Client: The target is a HEAT repeat-containing protein from Amycolatopsis xylanica: MSVGASNMIKLVHSLTDDDPAVREEACGGVTDWVSSFSRAEVRLLTTVMLTAATVETTASCRECQLHAVYELADTTFLDAEVVAPIRELDFESLGPSERDYVSYLWAELDVEGGNAGEQAD

The starting binder is an antibody Fv: VH: EVKLEESGGGLVQAGGSMKLSCVASGFTFSSFWMNWVRQSPEKGLEWVAEIQKLGDYYATHYAESVKGRFSISRDDSRSTVYLQMNNLRAEDTGIYYCTRLNIRLHFAMDYWGQGTSVTVSS VL: DIVLTQSPASLAVSPGQRATISCRPSESLSSRESKLMNWFQQKPGQPPKLLIYAASKLASGVPARFTGSGSGTDFSLNIHPMEEDDIAMYFCQQRKDDKYTFGGGTKLEIK

Here is the predicted structure of the unmutated complex.
Amino acid sequence: MSVGASNMIKLVHSLTDDDPAVREEACGGVTDWVSSFSRAEVRLLTTVMLTAATVETTASCRECQLHAVYELADTTFLDAEVVAPIRELDFESLGPSERDYVSYLWAELDVEGGNAGEQAD
Amino acid sequence: EVKLEESGGGLVQAGGSMKLSCVASGFTFSSFWMNWVRQSPEKGLEWVAEIQKLGDYYATHYAESVKGRFSISRDDSRSTVYLQMNNLRAEDTGIYYCTRLNIRLHFAMDYWGQGTSVTVSS
Amino acid sequence: DIVLTQSPASLAVSPGQRATISCRPSESLSSRESKLMNWFQQKPGQPPKLLIYAASKLASGVPARFTGSGSGTDFSLNIHPMEEDDIAMYFCQQRKDDKYTFGGGTKLEIK
Repeated sequence: MSVGASNMIKLVHSLTDDDPAVREEACGGVTDWVSSFSRAEVRLLTTVMLTAATVETTASCRECQLHAVYELADTTFLDAEVVAPIRELDFESLGPSERDYVSYLWAELDVEGGNAGEQAD
Repeated sequence: EVKLEESGGGLVQAGGSMKLSCVASGFTFSSFWMNWVRQSPEKGLEWVAEIQKLGDYYATHYAESVKGRFSISRDDSRSTVYLQMNNLRAEDTGIYYCTRLNIRLHFAMDYWGQGTSVTVSS
Repeated sequence: DIVLTQSPASLAVSPGQRATISCRPSESLSSRESKLMNWFQQKPGQPPKLLIYAASKLASGVPARFTGSGSGTDFSLNIHPMEEDDIAMYFCQQRKDDKYTFGGGTKLEIK
């Protein structure tokens, strides 16, 4: 499926807005539309949100950005390259839900051969 | 075949100490989080402690009822998780299970050992 | 800590019929937290065995007659058709804020 370029431009604008309330609401929009995005749209949104998370000064926005990426991981359109920015986060400074999202993304997309096969089931 | 084998339980006096071990096989131990869960007729199933993997800085978490008295640890080279229990109380009595926590199943405890029995006499 | 209240405490069901077990958290779970609801089966003398994870997904090797559903404040485990092999204790479990809690259990018997 696809939400189209017009909707994508509006989403990216809101996800990077100067107002943290707008950014937080935009993350909810991504979560609401997960089943409607194409592979390319999922990967673009993931890149935008993870990049934003690495410089995010508002904890509730960072939580929402990571939560939205956690939900997008269920699409199977993500890989280690797309989620690489999570390695820049200071894991110990994250809240409990944020640590869960990061740990899930590491485990789901960690490409160590034997480990990936064993965890898949 | 995934296997988890607990040991080290037995009878201990209140105020005493005991160390449980759980040896894992059949999977890449270092890639999984590990938990201890206990069971008693009075309280049912009760989560005790969790230890995460190296990539998560071996973070640990404890139930409030055991915090400060119990310490979970792991040795990835021996595929073993431990539970050091100090200042034991009668309410710590129960069967202690070692469980594998599977992050990819949305943090589910997907395999359990047979358990080791701990009895704390007053 | 979240308290999980299971009902009924005991349930007797005839083979071939439907068994329904309820799990109610002490506070409403978010959409995310609801995905961390699990169900376990425990037969006498055995450890618990994972049946359902993420509220509704079957664990490996679990027959399709087990169904998990719910969100927020109401979760359920449904067994249809009931078989003699399903005599066991059933527990729900949730994870929130680095902590886990279990329901008190439901004993399922043959009627």

Where do they meet?

Consultant: Mainly on the target's helices, around H67 to D74 and F91 to E108, where aromatic side chains mix with acidic ones. Binder residues carry H: or L: for heavy or light chain, target residues have no prefix, and numbering is sequential along each chain. All structures and binding changes here are computer predictions, not laboratory measurements. Each step is compared with the template, the best design so far.

Client: H:R104, in CDR-H3, touches A107, E108 and Q119 and forms a salt bridge with E108. Does H:R104->F leave affinity intact?

Consultant: No, predicted affinity drops sharply. No reliable bound structure emerges, so the contacts are unknown, but a rigid, uncharged ring probably makes a poor neighbour for E108.

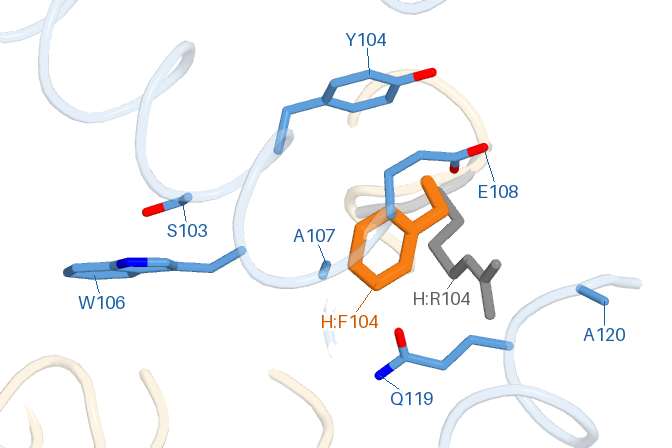
H:R104->F overlaid on the template's pose near A107, E108 and Q119, with the old side chain gray, the new one orange and target residues blue. Dashes in these pictures mark polar contacts in a single prediction; a bond that most other predictions lack is treated as absent in the text.

Client: H:F27, in CDR-H1, makes no lasting contact with the target. Does the H:F27->W variant bind more tightly or more loosely?

Consultant: Neither; it is predicted to bind about as well. Tryptophan also stays off the target. H:T28 loses its hydrogen bond to E118, and H:R104 trades its E108 contacts for a hydrogen bond to the backbone of A107, at no evident net cost.

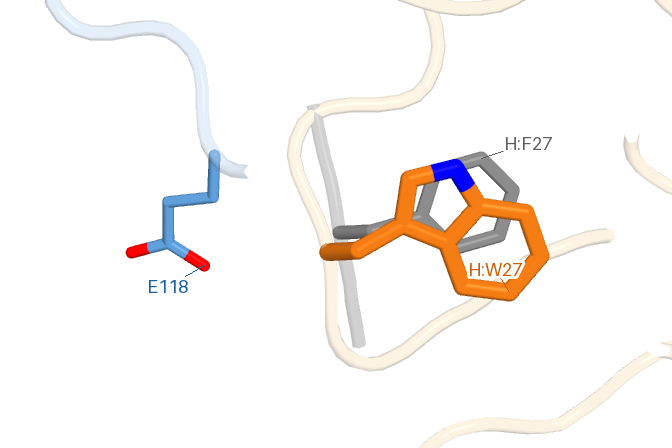
H:F27->W, shown with target E118.

Client: H:L105, in CDR-H3, only grazes D121. Is H:L105->D likely to gain or lose affinity?

Consultant: Likely neither. Aspartate finds no steady partner, and the H:T28 bond to E118 and the packing of H:R104 against E108 disappear. This side chain seems to contribute little directly.

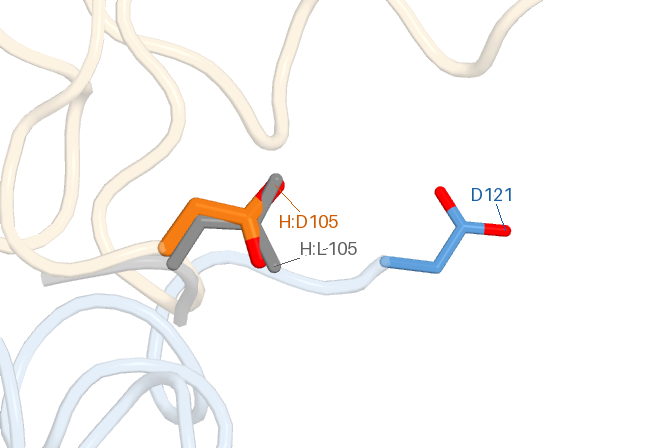
H:L105->D, shown with target D121.

Client: At that same leucine by D121, does H:L105->P improve or worsen binding?

Consultant: It worsens predicted binding greatly, leaving no trustworthy pose. Since aspartate is tolerated, the likely cause is the backbone: proline restricts its angles and removes an amide hydrogen, in a loop whose neighbouring residues lie against the target.

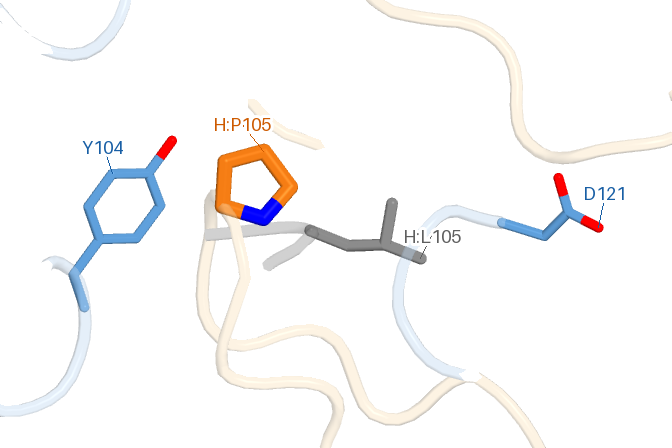
H:L105->P overlaid on the template's pose near Y104 and D121.

Client: Back to H:R104, which rests on A107 and Q119 and pairs with E108. Could H:R104->E weaken the interaction?

Consultant: Yes, it likely weakens it severely. The complex cannot be modelled with confidence, but reversing the charge beside E108 would plausibly turn attraction into repulsion.

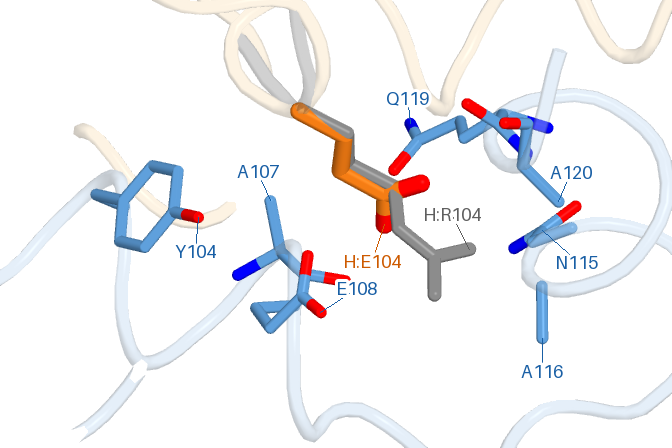
H:R104->E overlaid on the template's pose near A107, E108 and Q119.

Client: L:R32, in CDR-L1, lies against H67, S97 and Y101 and hydrogen-bonds to Y101. Would you expect L:R32->W to loosen the hold?

Consultant: No, the predicted hold is about the same. Tryptophan contacts Y70, D100 and Y101, giving up H67, S97 and the hydrogen bond. H:H106 and L:K35 gain packing on Y70 and H:F107 on S103, while H:Y57 leaves F91. Gains and losses may cancel, and the original Fv remains the template.

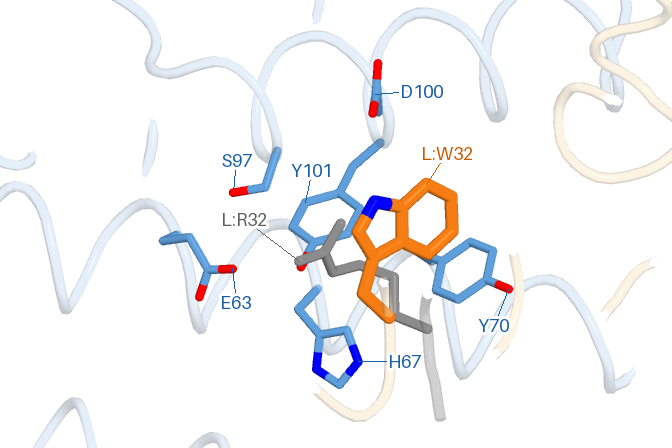
L:R32->W among H67, Y70, S97, D100 and Y101.

Client: Take the same arginine, against H67, S97 and Y101. Does L:R32->F leave affinity intact?

Consultant: Predicted affinity actually increases, and this becomes the template. Phenylalanine sits against Y70, S97, D100 and Y101, and H:H106 gains packing on Y70, though the H:T28 bond to E118 and the H:R104 packing on E108 go. A ring seems to suit this tyrosine-lined patch, and the smaller one may fit better, since it keeps the S97 contact that tryptophan loses.

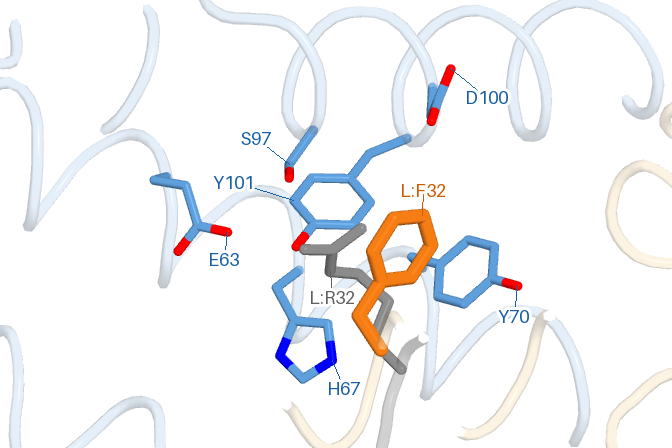
L:R32->F among H67, Y70, S97, D100 and Y101.

Client: L:D98, in CDR-L3, forms a salt bridge with R99 but sits close to the like-charged D100. Does the L:D98->Q variant bind more tightly or more loosely?

Consultant: More loosely, by the prediction. Glutamine touches only P96, while H:H106 loses its packing on Y70 and L:F32 its contact with S97. The attraction to R99 apparently outweighs any repulsion from D100.

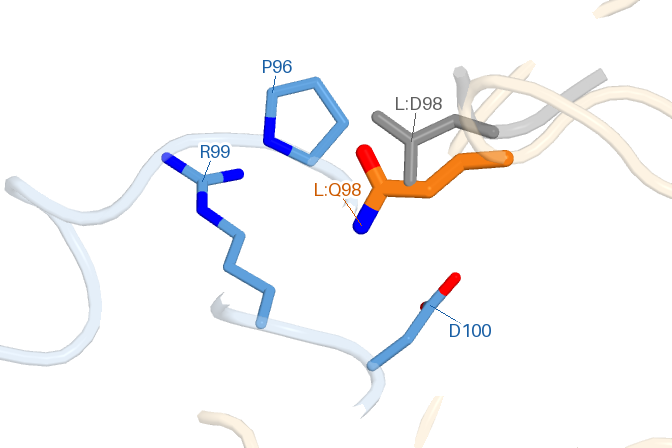
L:D98->Q beside P96, R99 and D100.

Client: H:D56, in CDR-H2, hydrogen-bonds to S103. Is H:D56->Y likely to gain or lose affinity?

Consultant: Likely neither; affinity probably holds. Tyrosine keeps a bond to S103 and packs against F91, S103 and W106. H:F107 picks up S103 and L:S31 bonds to H67, but H:Y57 loses F91 and H:F107 loses Y104. The bulky ring may gain its contacts at its neighbours' expense.

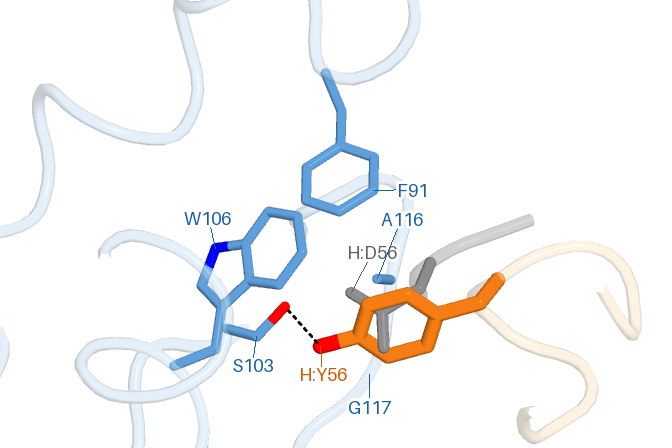
H:D56->Y beside F91, S103 and W106.

Client: L:R95, in CDR-L3, makes a salt bridge with D100. Does L:R95->N improve or worsen binding?

Consultant: It worsens predicted binding drastically, with no dependable pose to inspect. Asparagine is short and neutral, so it presumably leaves D100 without its countercharge, and with the acidic L:D98 still nearby.

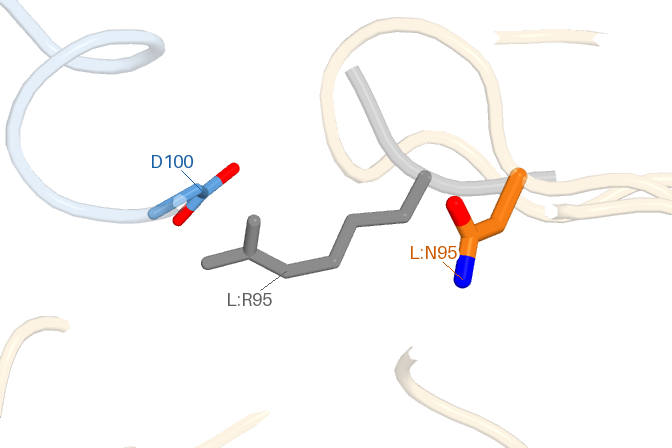
L:R95->N overlaid on the template's pose near D100.

Client: H:N102, in CDR-H3, just brushes D121. Could H:N102->L weaken the interaction?

Consultant: Yes, it likely does. Leucine makes no persistent target contact, and the contacts don't explain the loss. Asparagine may help to shape the loop, but that is a guess.

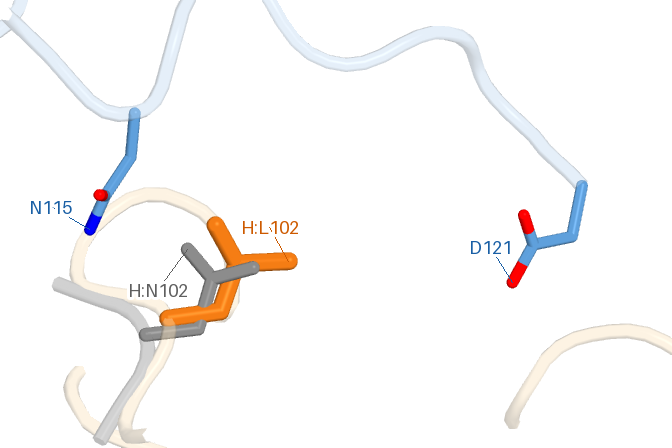
H:N102->L, shown with N115 and D121.

Client: Return to H:D56 and its hydrogen bond to S103. Would you expect H:D56->E to loosen the hold?

Consultant: No, it is predicted to tighten it, so the template now carries this change along with L:F32. Glutamate keeps the S103 bond and also lies against F91 and W106, while H:R104 gives up a contact with V111. The extra methylene probably provides reach to those rings without the bulk of tyrosine.

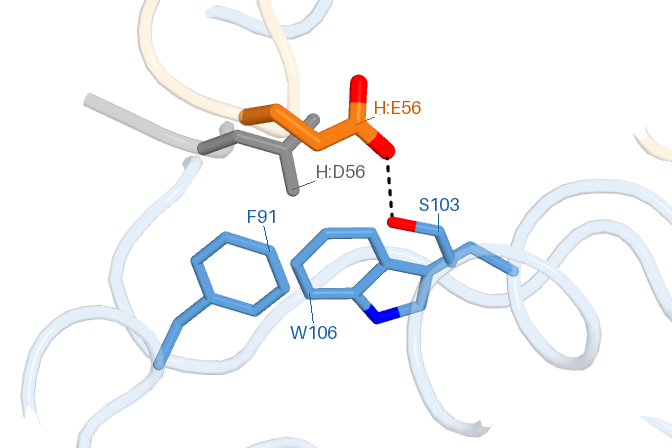
H:D56->E beside F91, S103 and W106.

Client: In this template, L:F32 touches H67, Y70, S97, D100 and Y101. Does L:F32->I leave affinity intact?

Consultant: No, predicted affinity drops. Isoleucine retains H67, Y70 and Y101 but misses S97 and D100. Being hydrophobic is apparently not enough, as a short, branched chain covers less of the patch than a flat ring.

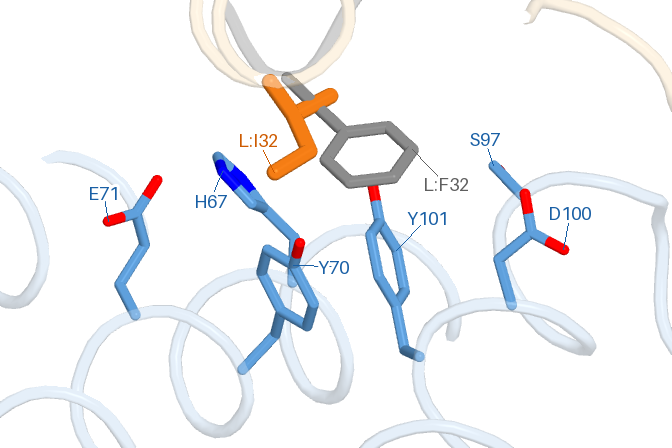
L:F32->I among H67, Y70, S97, D100 and Y101.

Client: H:E56 rests on F91 and W106 and bonds to S103. Does the H:E56->L variant bind more tightly or more loosely?

Consultant: More loosely, in the prediction. Leucine still meets both rings but cannot bond to S103. The binder shifts on the target, and H:Y57 comes away from F91 and E92. Aspartate, tyrosine and glutamate all make the S103 bond, which suggests that it helps hold this loop in position.

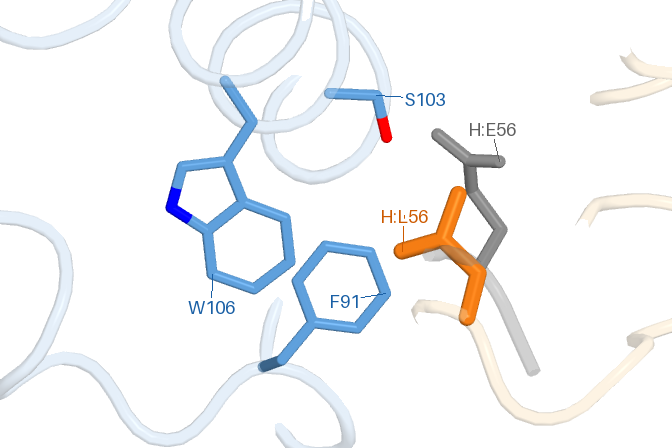
H:E56->L beside F91, S103 and W106.

Client: H:R104 now touches A107 and E108, with its salt bridge to E108. Is H:R104->K likely to gain or lose affinity?

Consultant: Likely neither, so arginine stays. Lysine lies against the same residues, though without the salt bridge. Given the results for phenylalanine and glutamate, a long, positive side chain near E108 seems to matter more than that exact pairing.

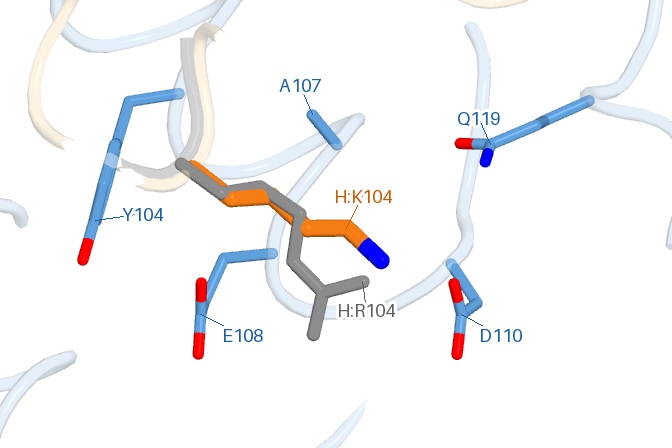
H:R104->K near Y104, A107 and E108.

Client: H:Y57, in CDR-H2, leans on F91 and E92. Does H:Y57->R improve or worsen binding?

Consultant: Neither; the prediction looks neutral, and the template is unchanged. Arginine makes no stable contact, even with the acidic E92, and the binder repositions. The tyrosine's packing may be dispensable, though the shifted pose makes that uncertain.

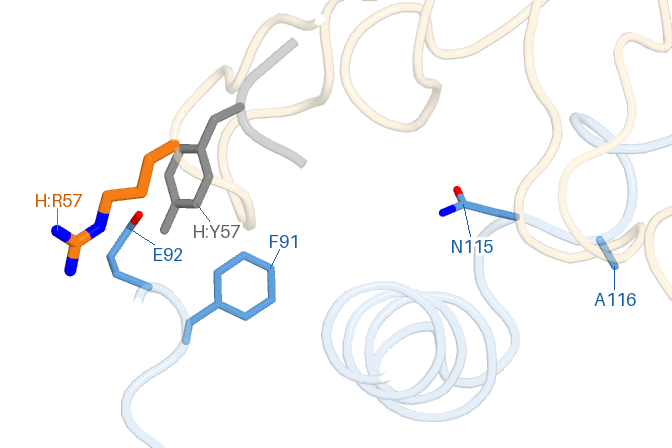
H:Y57->R near F91 and E92.

Client: Which design comes out best overall?

Consultant: The one with H:D56->E/L:R32->F. It is predicted to bind far better than the starting Fv, with a confidently modelled interface. Its sequence is: VH: EVKLEESGGGLVQAGGSMKLSCVASGFTFSSFWMNWVRQSPEKGLEWVAEIQKLGEYYATHYAESVKGRFSISRDDSRSTVYLQMNNLRAEDTGIYYCTRLNIRLHFAMDYWGQGTSVTVSS VL: DIVLTQSPASLAVSPGQRATISCRPSESLSSFESKLMNWFQQKPGQPPKLLIYAASKLASGVPARFTGSGSGTDFSLNIHPMEEDDIAMYFCQQRKDDKYTFGGGTKLEIK

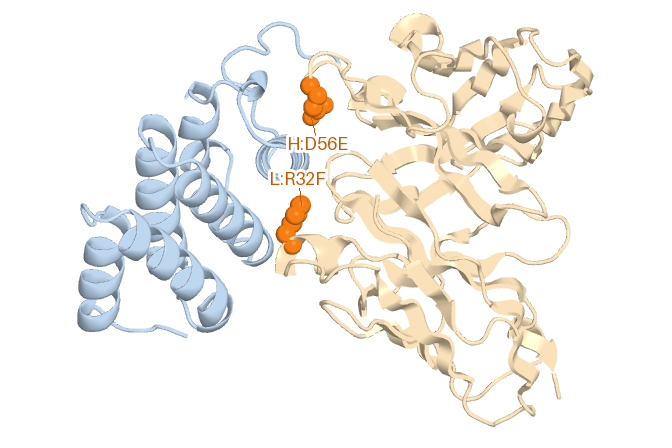
The whole final complex, with the target pale blue, the binder pale orange and the side chains from H:D56->E/L:R32->F as orange spheres.

Client: So what does this target want from a binder?

Consultant: The predictions favor complementary charges: arginine at L:95 for D100, arginine or lysine at H:104 near E108, and aspartate at L:98 for R99. At L:32 they favor phenylalanine, spanning the patch around Y70 and Y101, over arginine, tryptophan or isoleucine. At H:56 they favor glutamate, which bonds to S103 while reaching F91 and W106.

The modelled interface also rests on H:I103, H:H106 and H:F107 around Y104, H:W33 on S103, and L:K35 pairing with E71 and D74, though no step tests those positions. H:27, H:57 and H:105 each tolerate a substitution without predicted gain.

The predictions argue against removing the charges at H:104, L:95 or L:98, reversing the one at H:104, or putting leucine at H:56. They also disfavor proline at H:105 and leucine at H:102, so even CDR-H3 residues that hardly meet the target need care.